# Mutating a nanobody against TsaE

A surface that mixes charged and nonpolar side chains poses a chemical problem: covering the nonpolar groups is favorable, but stripping water from nearby charges is costly. This site on the tRNA threonylcarbamoyladenosine biosynthesis protein TsaE, from Bacteria candidate phyla, presented such a mixture across its helices and loops. All structures and binding effects described here were inferred by computation, not measured.

Target sequence: MKTYITKNSEETEKLGRSLARSIKPPAIIALESDLGGGKTTLVKGLAKGLGIKENVVSPTFVLERIYRIPKRPYSLYHYDLYRIKPDDILVDEILENAKDNVVAIEWAEKIAKKLPKIAIRVRIYSLREQDKRKIAIKGPTG

Starting nanobody (VHH, 114 residues): QVQLQESGGGLVQAGGSLRLSCAASGSTSSIYSMGWYRQAPGKQREFVAISFGKLINYAGSVKGRFTISRDNAKNTVYLQMNSLEPEDTAVYYCNVESITGDYWGQGTQVTVSA

Predicted starting complex, target first:
Amino acid sequence: MKTYITKNSEETEKLGRSLARSIKPPAIIALESDLGGGKTTLVKGLAKGLGIKENVVSPTFVLERIYRIPKRPYSLYHYDLYRIKPDDILVDEILENAKDNVVAIEWAEKIAKKLPKIAIRVRIYSLREQDKRKIAIKGPTG
Amino acid sequence: QVQLQESGGGLVQAGGSLRLSCAASGSTSSIYSMGWYRQAPGKQREFVAISFGKLINYAGSVKGRFTISRDNAKNTVYLQMNSLEPEDTAVYYCNVESITGDYWGQGTQVTVSA
Repeated sequence: MKTYITKNSEETEKLGRSLARSIKPPAIIALESDLGGGKTTLVKGLAKGLGIKENVVSPTFVLERIYRIPKRPYSLYHYDLYRIKPDDILVDEILENAKDNVVAIEWAEKIAKKLPKIAIRVRIYSLREQDKRKIAIKGPTG
Repeated sequence: QVQLQESGGGLVQAGGSLRLSCAASGSTSSIYSMGWYRQAPGKQREFVAISFGKLINYAGSVKGRFTISRDNAKNTVYLQMNSLEPEDTAVYYCNVESITGDYWGQGTQVTVSA
């Protein structure tokens, strides 16, 4: 387990860019935090590190957004489970997509028991200072 | 509801080889990963090898000596263990991940004598 302290959203985004350098399919990045904790900021960094030029926005109301990764035969799938009760059909779809793509999941604690051991688990904790975060990165354990 | 049957363990001299097998039965159509873990006396269970889709990955301590493979028709995963050393002595566990759960075999003992 590796732990990072970020002072602001720019540092959280930079951590996401750094994480992208080691990410290839199959890949699952499972994010957990309180509301407004920085999950989407980290995914923005991840997307930039993968070379994605589009603005990344939270898919909270649409469940899923897909971004093509330039010069690669795979995409970034960005899920947000905040507004739904995930069932086995959805989890199966997410895991199937992860076989050939990079998958990032916000509110992944809703499917925590279904996440495979190859998943990278990211927990973001808000600290006392308004914009500081503690970011714990675990895995993969397989 | 996946049942696992492990086999292939035993006693071998250092430098020798063993091949472990783990057959999965029951609800096998939704299996996402098959892999191997091990636990030496007084230590925590540790990762050895995993197969997930086209991905094959190994723990650094076994890379180059161990090979994981699958027979999808038989729902069976294998671990070919070459160049065995006493530090490889452990109970080896098969692990299967599916949509219905995270399943573990009963373990098979591998003992490598000097």

Numbering is sequential along each chain and follows no antibody scheme. Mutations always refer to the nanobody. Each variant was made from, and compared with, the working design, meaning the best one up to that point.

## S30H and T100S

For S30H with T100S, the direction of predicted binding was sharply upward. In CDR1, Ser30 had made no lasting contact, whereas the longer His30 hydrogen-bonded to target Asp92. Position 100 in CDR3 had no steady contact as either threonine or serine. The new bond was a plausible source of the gain, but neither mutation was tested alone. Both were carried forward.

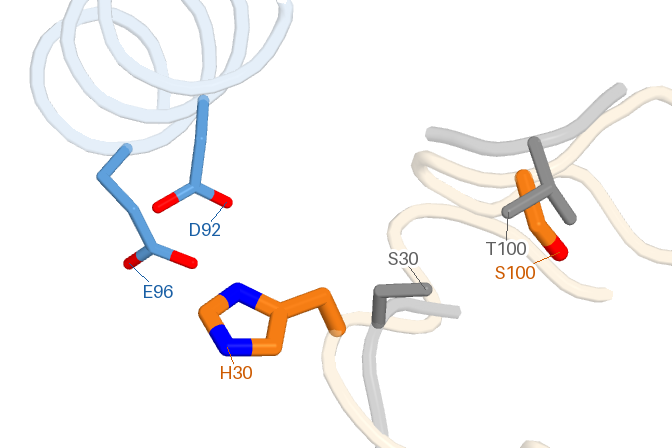
S30H and T100S with target Asp92 and Glu96, showing old side chains in gray, new ones in orange and target residues in blue. Dashes in these pictures mark polar contacts in a single prediction; the description keeps to bonds found in a majority of the models.

## E97F

The E97F variant was predicted to bind much more weakly than the working design. Glu97 in CDR3 had rested against target Pro116 and Lys117, forming a salt bridge with the lysine and a hydrogen bond to its backbone. Phenylalanine can supply neither polar interaction, which may explain why the variant could not be placed reliably on the target. Glu97 stayed.

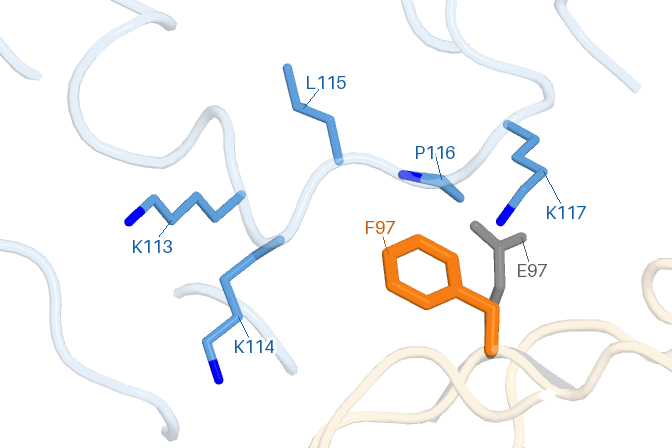
E97F laid onto the earlier design's pose, with target residues Lys113 through Lys117.

## S98A

The predicted effect of S98A was stronger binding. Neither serine nor alanine at this CDR3 position touched the target consistently, so the contacts did not explain the gain. Ala98 joined the working design.

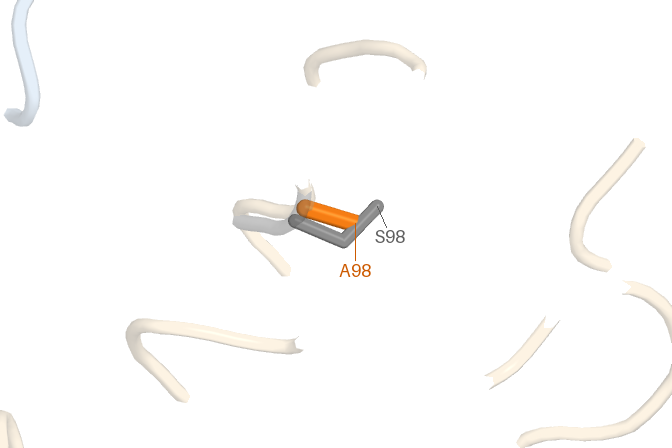
S98A, with no target residue close enough to be drawn.

## I50M

I50M was expected to weaken the complex. Ile50 in CDR2 had lain against Gly142, the last residue of the target chain, while Met50 touched target Ile118 instead. The flexible, unbranched methionine may have fitted this spot less snugly than isoleucine. Ile50 was retained.

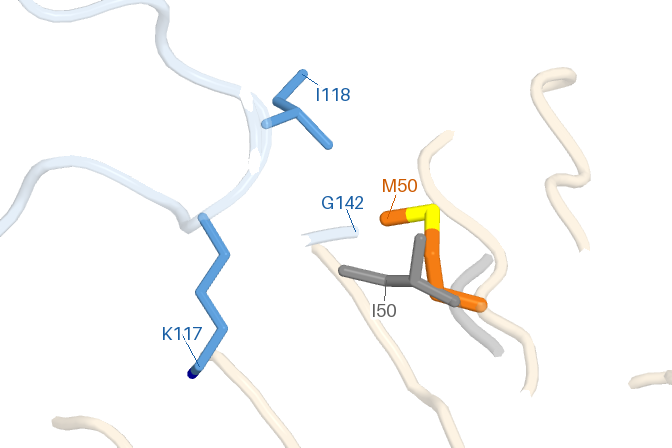
I50M with target Lys117, Ile118 and Gly142.

## I99F

Set against the working design, I99F was a much weaker predicted binder. Ile99 in CDR3 had nestled against the target's helical residues Asp88, Val91 and Asp92, while its backbone hydrogen-bonded to target Lys114. Phe99 still touched the aspartates but lost Val91 and the backbone bond. The bulky ring probably shifted the loop out of bonding position, and it was not kept.

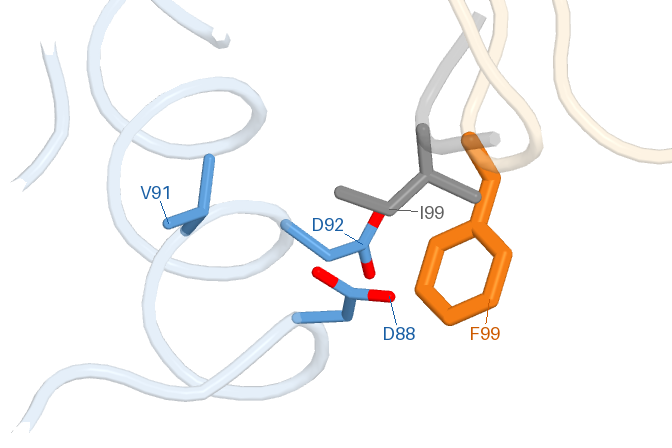
I99F with target Asp88, Val91 and Asp92.

## L55V and I99K

Toward TsaE, the variant with L55V and I99K was computed to be a far worse binder than the working design. Leu55 in CDR2 had touched target Pro26 and Ile118, and Ile99 had sat against the helix around target Val91. The variant's own binding geometry was uncertain. Valine may have been too short at 55, or lysine too long and polar at 99, but the effects could not be separated. Both were dropped.

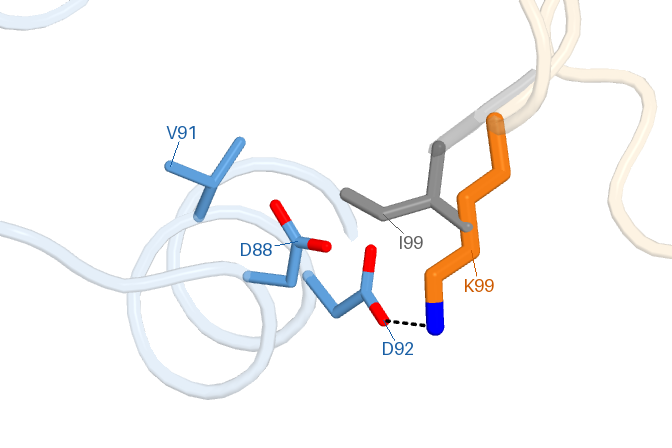
I99K with target Asp88, Val91 and Asp92.

## H30K and I99V

For H30K with I99V, predicted binding moved in neither direction to any clear degree. Lys30 lay against target Asp92 and replaced histidine's hydrogen bond with a salt bridge. Val99 lost target Val91 but kept Asp88, Asp92 and the backbone bond to Lys114. Nanobody Tyr32 also gained a hydrogen bond to the backbone of target Asp92 and a contact with target Lys99. Both mutations may have been tolerated, or a gain may have offset a loss. The working design kept His30 and Ile99.

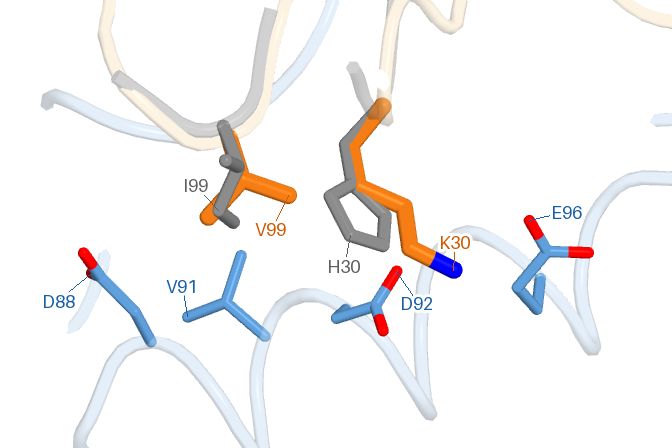
H30K and I99V with target Asp88, Val91, Asp92 and Glu96.

## D102F

The D102F variant was expected to show far weaker binding than the working design. Asp102 in CDR3 had formed a salt bridge with target Lys117, alongside nanobody Glu97. With phenylalanine there, no dependable model of the complex emerged, suggesting that the lysine needed both carboxylates to offset its charge. Asp102 remained.

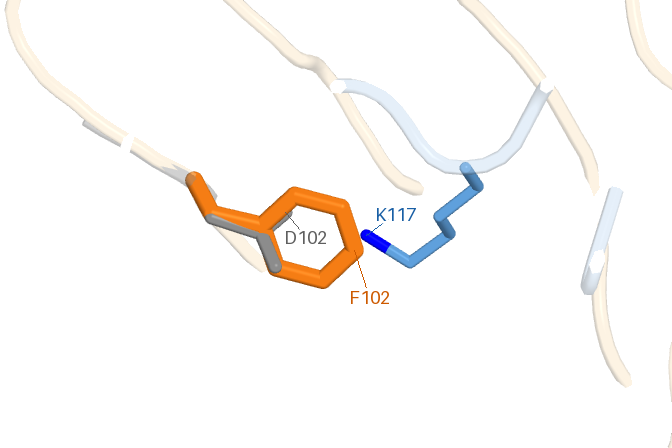
D102F laid onto the earlier design's pose, with target Lys117.

## F52S

The modelled effect of F52S was a large loss of binding. Phe52 in CDR2 had contacted target Pro26, Lys99, Pro116 and Ile118, a largely nonpolar patch whose proline rings suit an aromatic partner. The variant had no well-defined placement, perhaps because the small, polar serine could not cover that patch. Phe52 was retained.

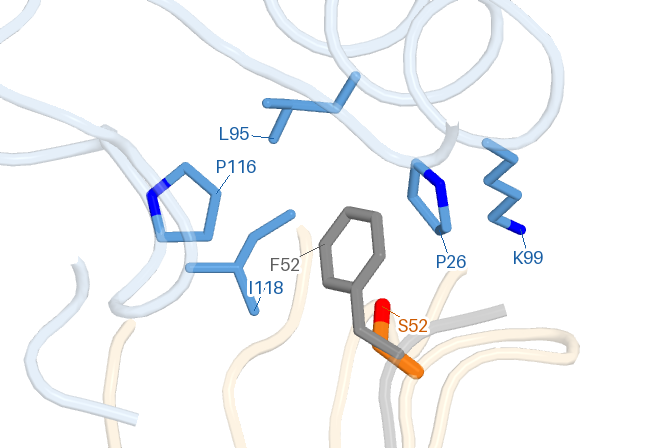
F52S laid onto the earlier design's pose, with target Pro26, Leu95, Lys99, Pro116 and Ile118.

## Y32M and F52Y

Together, Y32M and F52Y were expected to weaken the complex greatly. Tyr32 in CDR1 had leaned on target Asp92 and Leu95 and hydrogen-bonded to the aspartate. Methionine lacks that hydroxyl, while tyrosine at 52 added one to the ring that had faced the target's nonpolar patch. Either could have hurt, and the modelled complex was too uncertain to show new contacts. Neither was adopted.

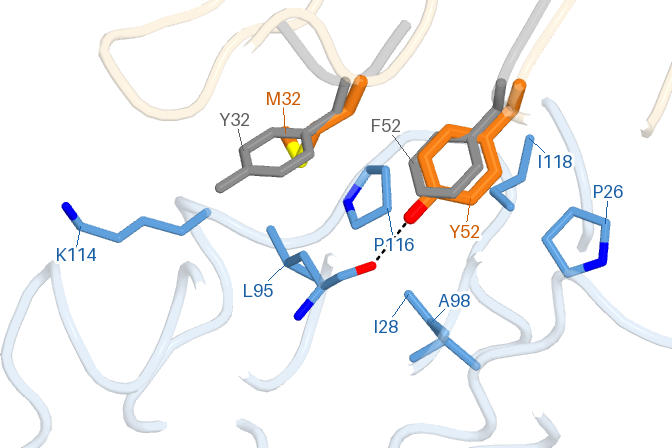
Y32M and F52Y with target residues including Pro26, Leu95, Pro116 and Ile118.

## E97V and I99G

Compared with the working design, the variant with E97V and I99G was a far weaker predicted binder. Valine removed the carboxylate that had held target Lys117. Glycine removed the side chain that had met target Asp88, Val91 and Asp92, and may also have loosened CDR3. No trustworthy bound arrangement was found, and each mutation's share of the loss was unknown. Both were discarded.

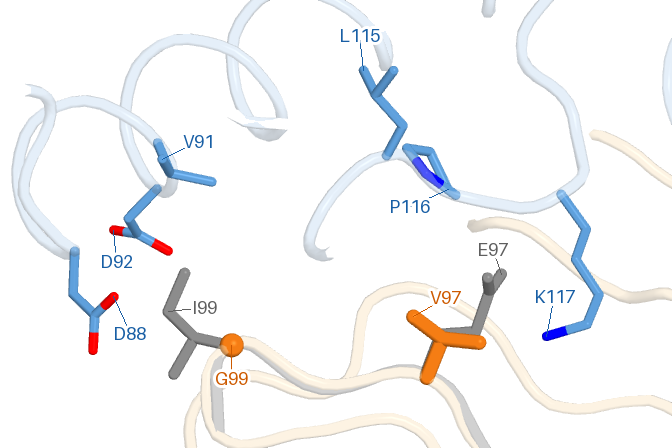
E97V and I99G laid onto the earlier design's pose, with target residues including Val91, Asp92 and Lys117.

## E97S

As a binder of TsaE, E97S was predicted to be much worse than the working design. Serine can form hydrogen bonds, but it lacks the charge and reach with which Glu97 had engaged target Lys117, and the variant's position was unresolved. Taken with the phenylalanine and valine variants, this suggested that the carboxylate itself mattered. Glu97 stayed.

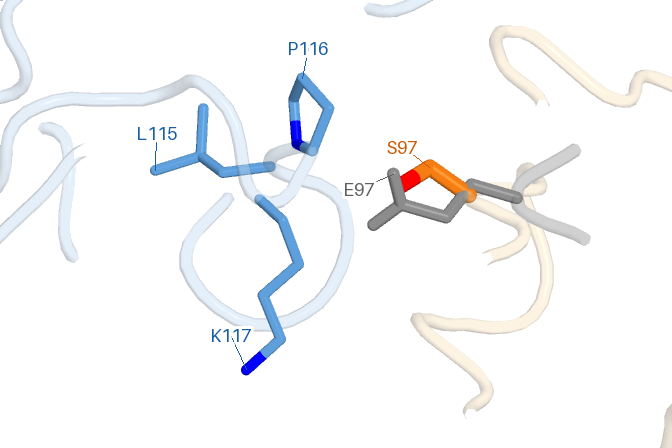
E97S with target Leu115, Pro116 and Lys117.

## F52L

For F52L, the direction of computed binding was steeply downward. Leucine preserved the nonpolar character of the ring that had spanned target Pro26, Pro116 and Ile118, yet it gave no convincing complex. Hydrophobicity alone was apparently insufficient, and the patch seemed to need phenylalanine's broad, flat face. Phe52 remained.

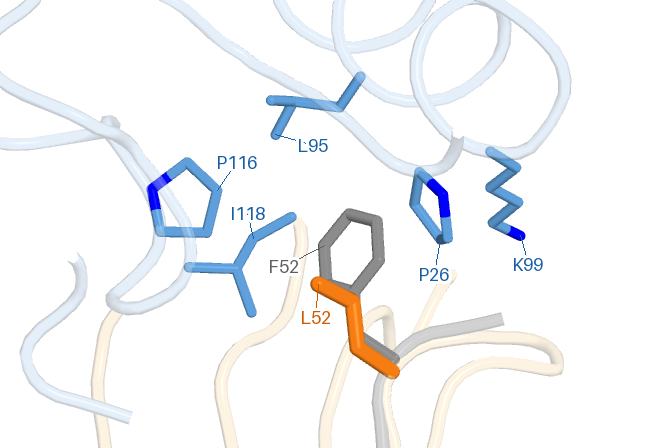
F52L laid onto the earlier design's pose, with target Pro26, Leu95, Lys99, Pro116 and Ile118.

## H30F

The H30F variant was predicted to bind far less well than the working design. His30 had hydrogen-bonded to target Asp92, which phenylalanine cannot do. The variant could not be positioned with confidence, but a nonpolar ring beside that carboxylate would probably displace water without replacing its bonds. His30 was kept.

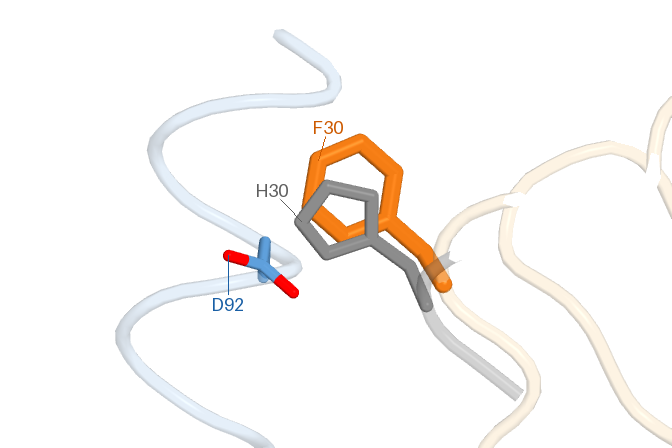
H30F with target Asp92.

## Y32H and L55Y

The computed effect of Y32H with L55Y was much weaker binding. The shorter histidine may not have reproduced Tyr32's contacts with target Asp92 and Leu95, while tyrosine may have crowded the place where Leu55 had met target Pro26 and Ile118. With simultaneous mutations and no reliable structure, the cause stayed open. Neither was carried forward.

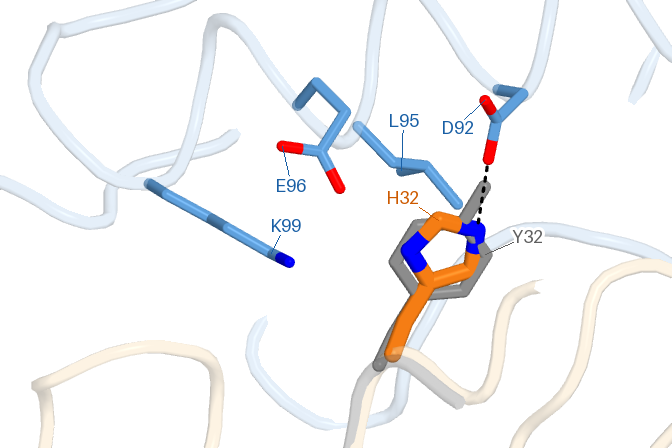
Y32H with target Asp92, Leu95, Glu96 and Lys99.

## G53A

G53A was expected to strengthen the complex. Gly53 in CDR2 had made no persistent contact, whereas Ala53 rested against target Lys99. The added methyl group probably filled a little space beside the lysine, and it may also have made the loop less flexible. Ala53 entered the working design.

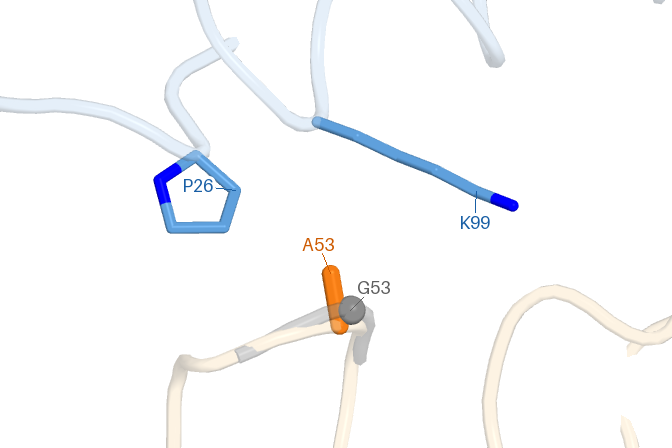
G53A with target Pro26 and Lys99.

## I50D

Set against the working design, I50D was computed to be a much weaker binder. By this stage Ile50 touched both Ile118 and Gly142 of the target. Aspartate left the binding mode undetermined, plausibly because it brought a charge to a spot suited to hydrocarbon. Ile50 stayed.

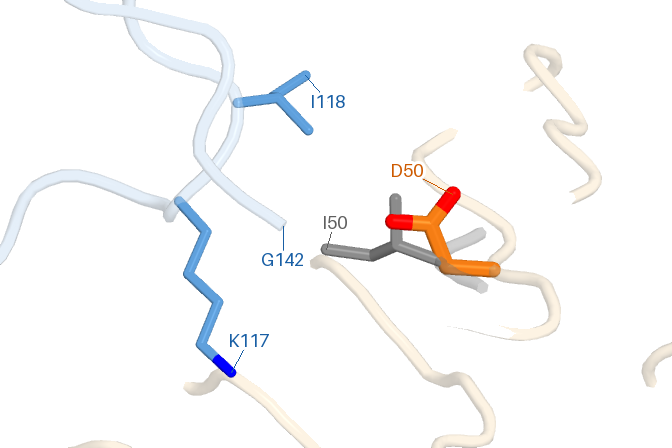
I50D with target Lys117, Ile118 and Gly142.

## Y32H and A53P

Toward TsaE, the variant with Y32H and A53P was modelled as a far worse binder than the working design. It replaced the tyrosine that had engaged target Asp92 and Leu95 and the alanine beside target Lys99, and no credible bound structure resulted. Every variant lacking Tyr32 had fared badly, but each carried another mutation, and here proline could have distorted CDR2. Neither mutation was kept.

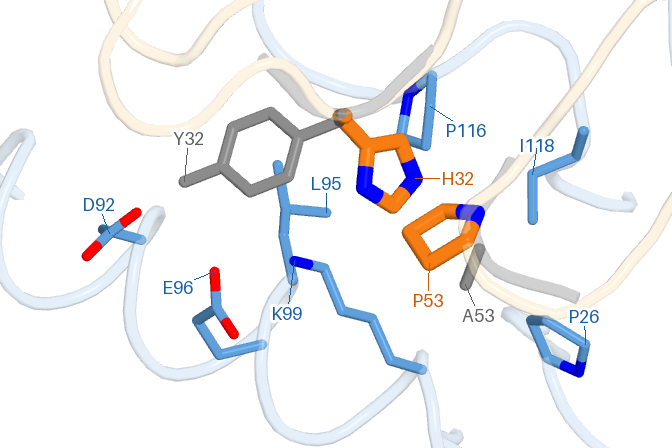
Y32H and A53P laid onto the earlier design's pose, with target residues including Pro26, Asp92, Leu95 and Lys99.

## The final design

The best design overall carried S30H, G53A, S98A and T100S. It was predicted to bind far better than the starting nanobody, and its interface was modelled with confidence.

Final sequence: QVQLQESGGGLVQAGGSLRLSCAASGSTSHIYSMGWYRQAPGKQREFVAISFAKLINYAGSVKGRFTISRDNAKNTVYLQMNSLEPEDTAVYYCNVEAISGDYWGQGTQVTVSA

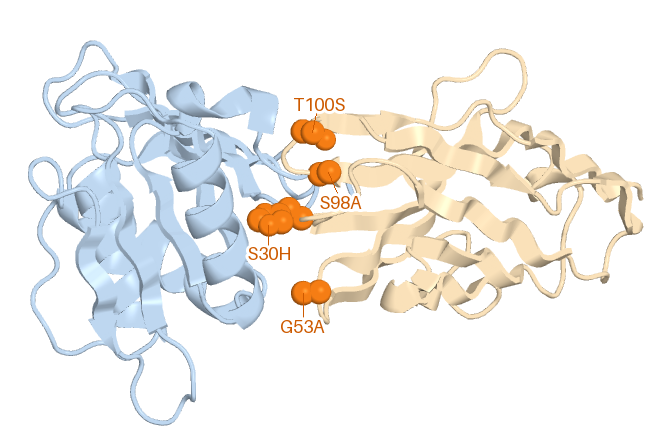
The whole final complex, with the target in pale blue, the nanobody in pale orange and side chains that differ from the start as orange spheres.

## What the target wanted from a binder

The predictions favored acidic partners for target Lys117. Nanobody Glu97 and Asp102 supplied them, supported by a hydrogen bond from Asn95 and by the framework rings of Tyr37 and Trp104, although these supporting positions were never varied.

At the target's Pro26, Pro116 and Ile118 patch, the predictions favored a nonpolar CDR2, with phenylalanine at 52 flanked by Ile50 and Leu55. Alanine was preferred to glycine at 53, beside target Lys99.

Target Asp92 was best served by hydrogen-bond donors, namely the nanobody's His30 and Tyr32. Nanobody position 99 suited a compact, branched side chain that preserved the backbone bond to target Lys114, and Lys30 with Val99 made a comparable pairing. The evidence for Tyr32, Leu55 and Ser100 came only from paired mutations, and Ala98 helped without any steady contact.

The predictions argued against removing either acid at nanobody positions 97 and 102, giving up the ring at 52, placing phenylalanine at 30 or 99, or replacing Ile50 with methionine or, above all, aspartate.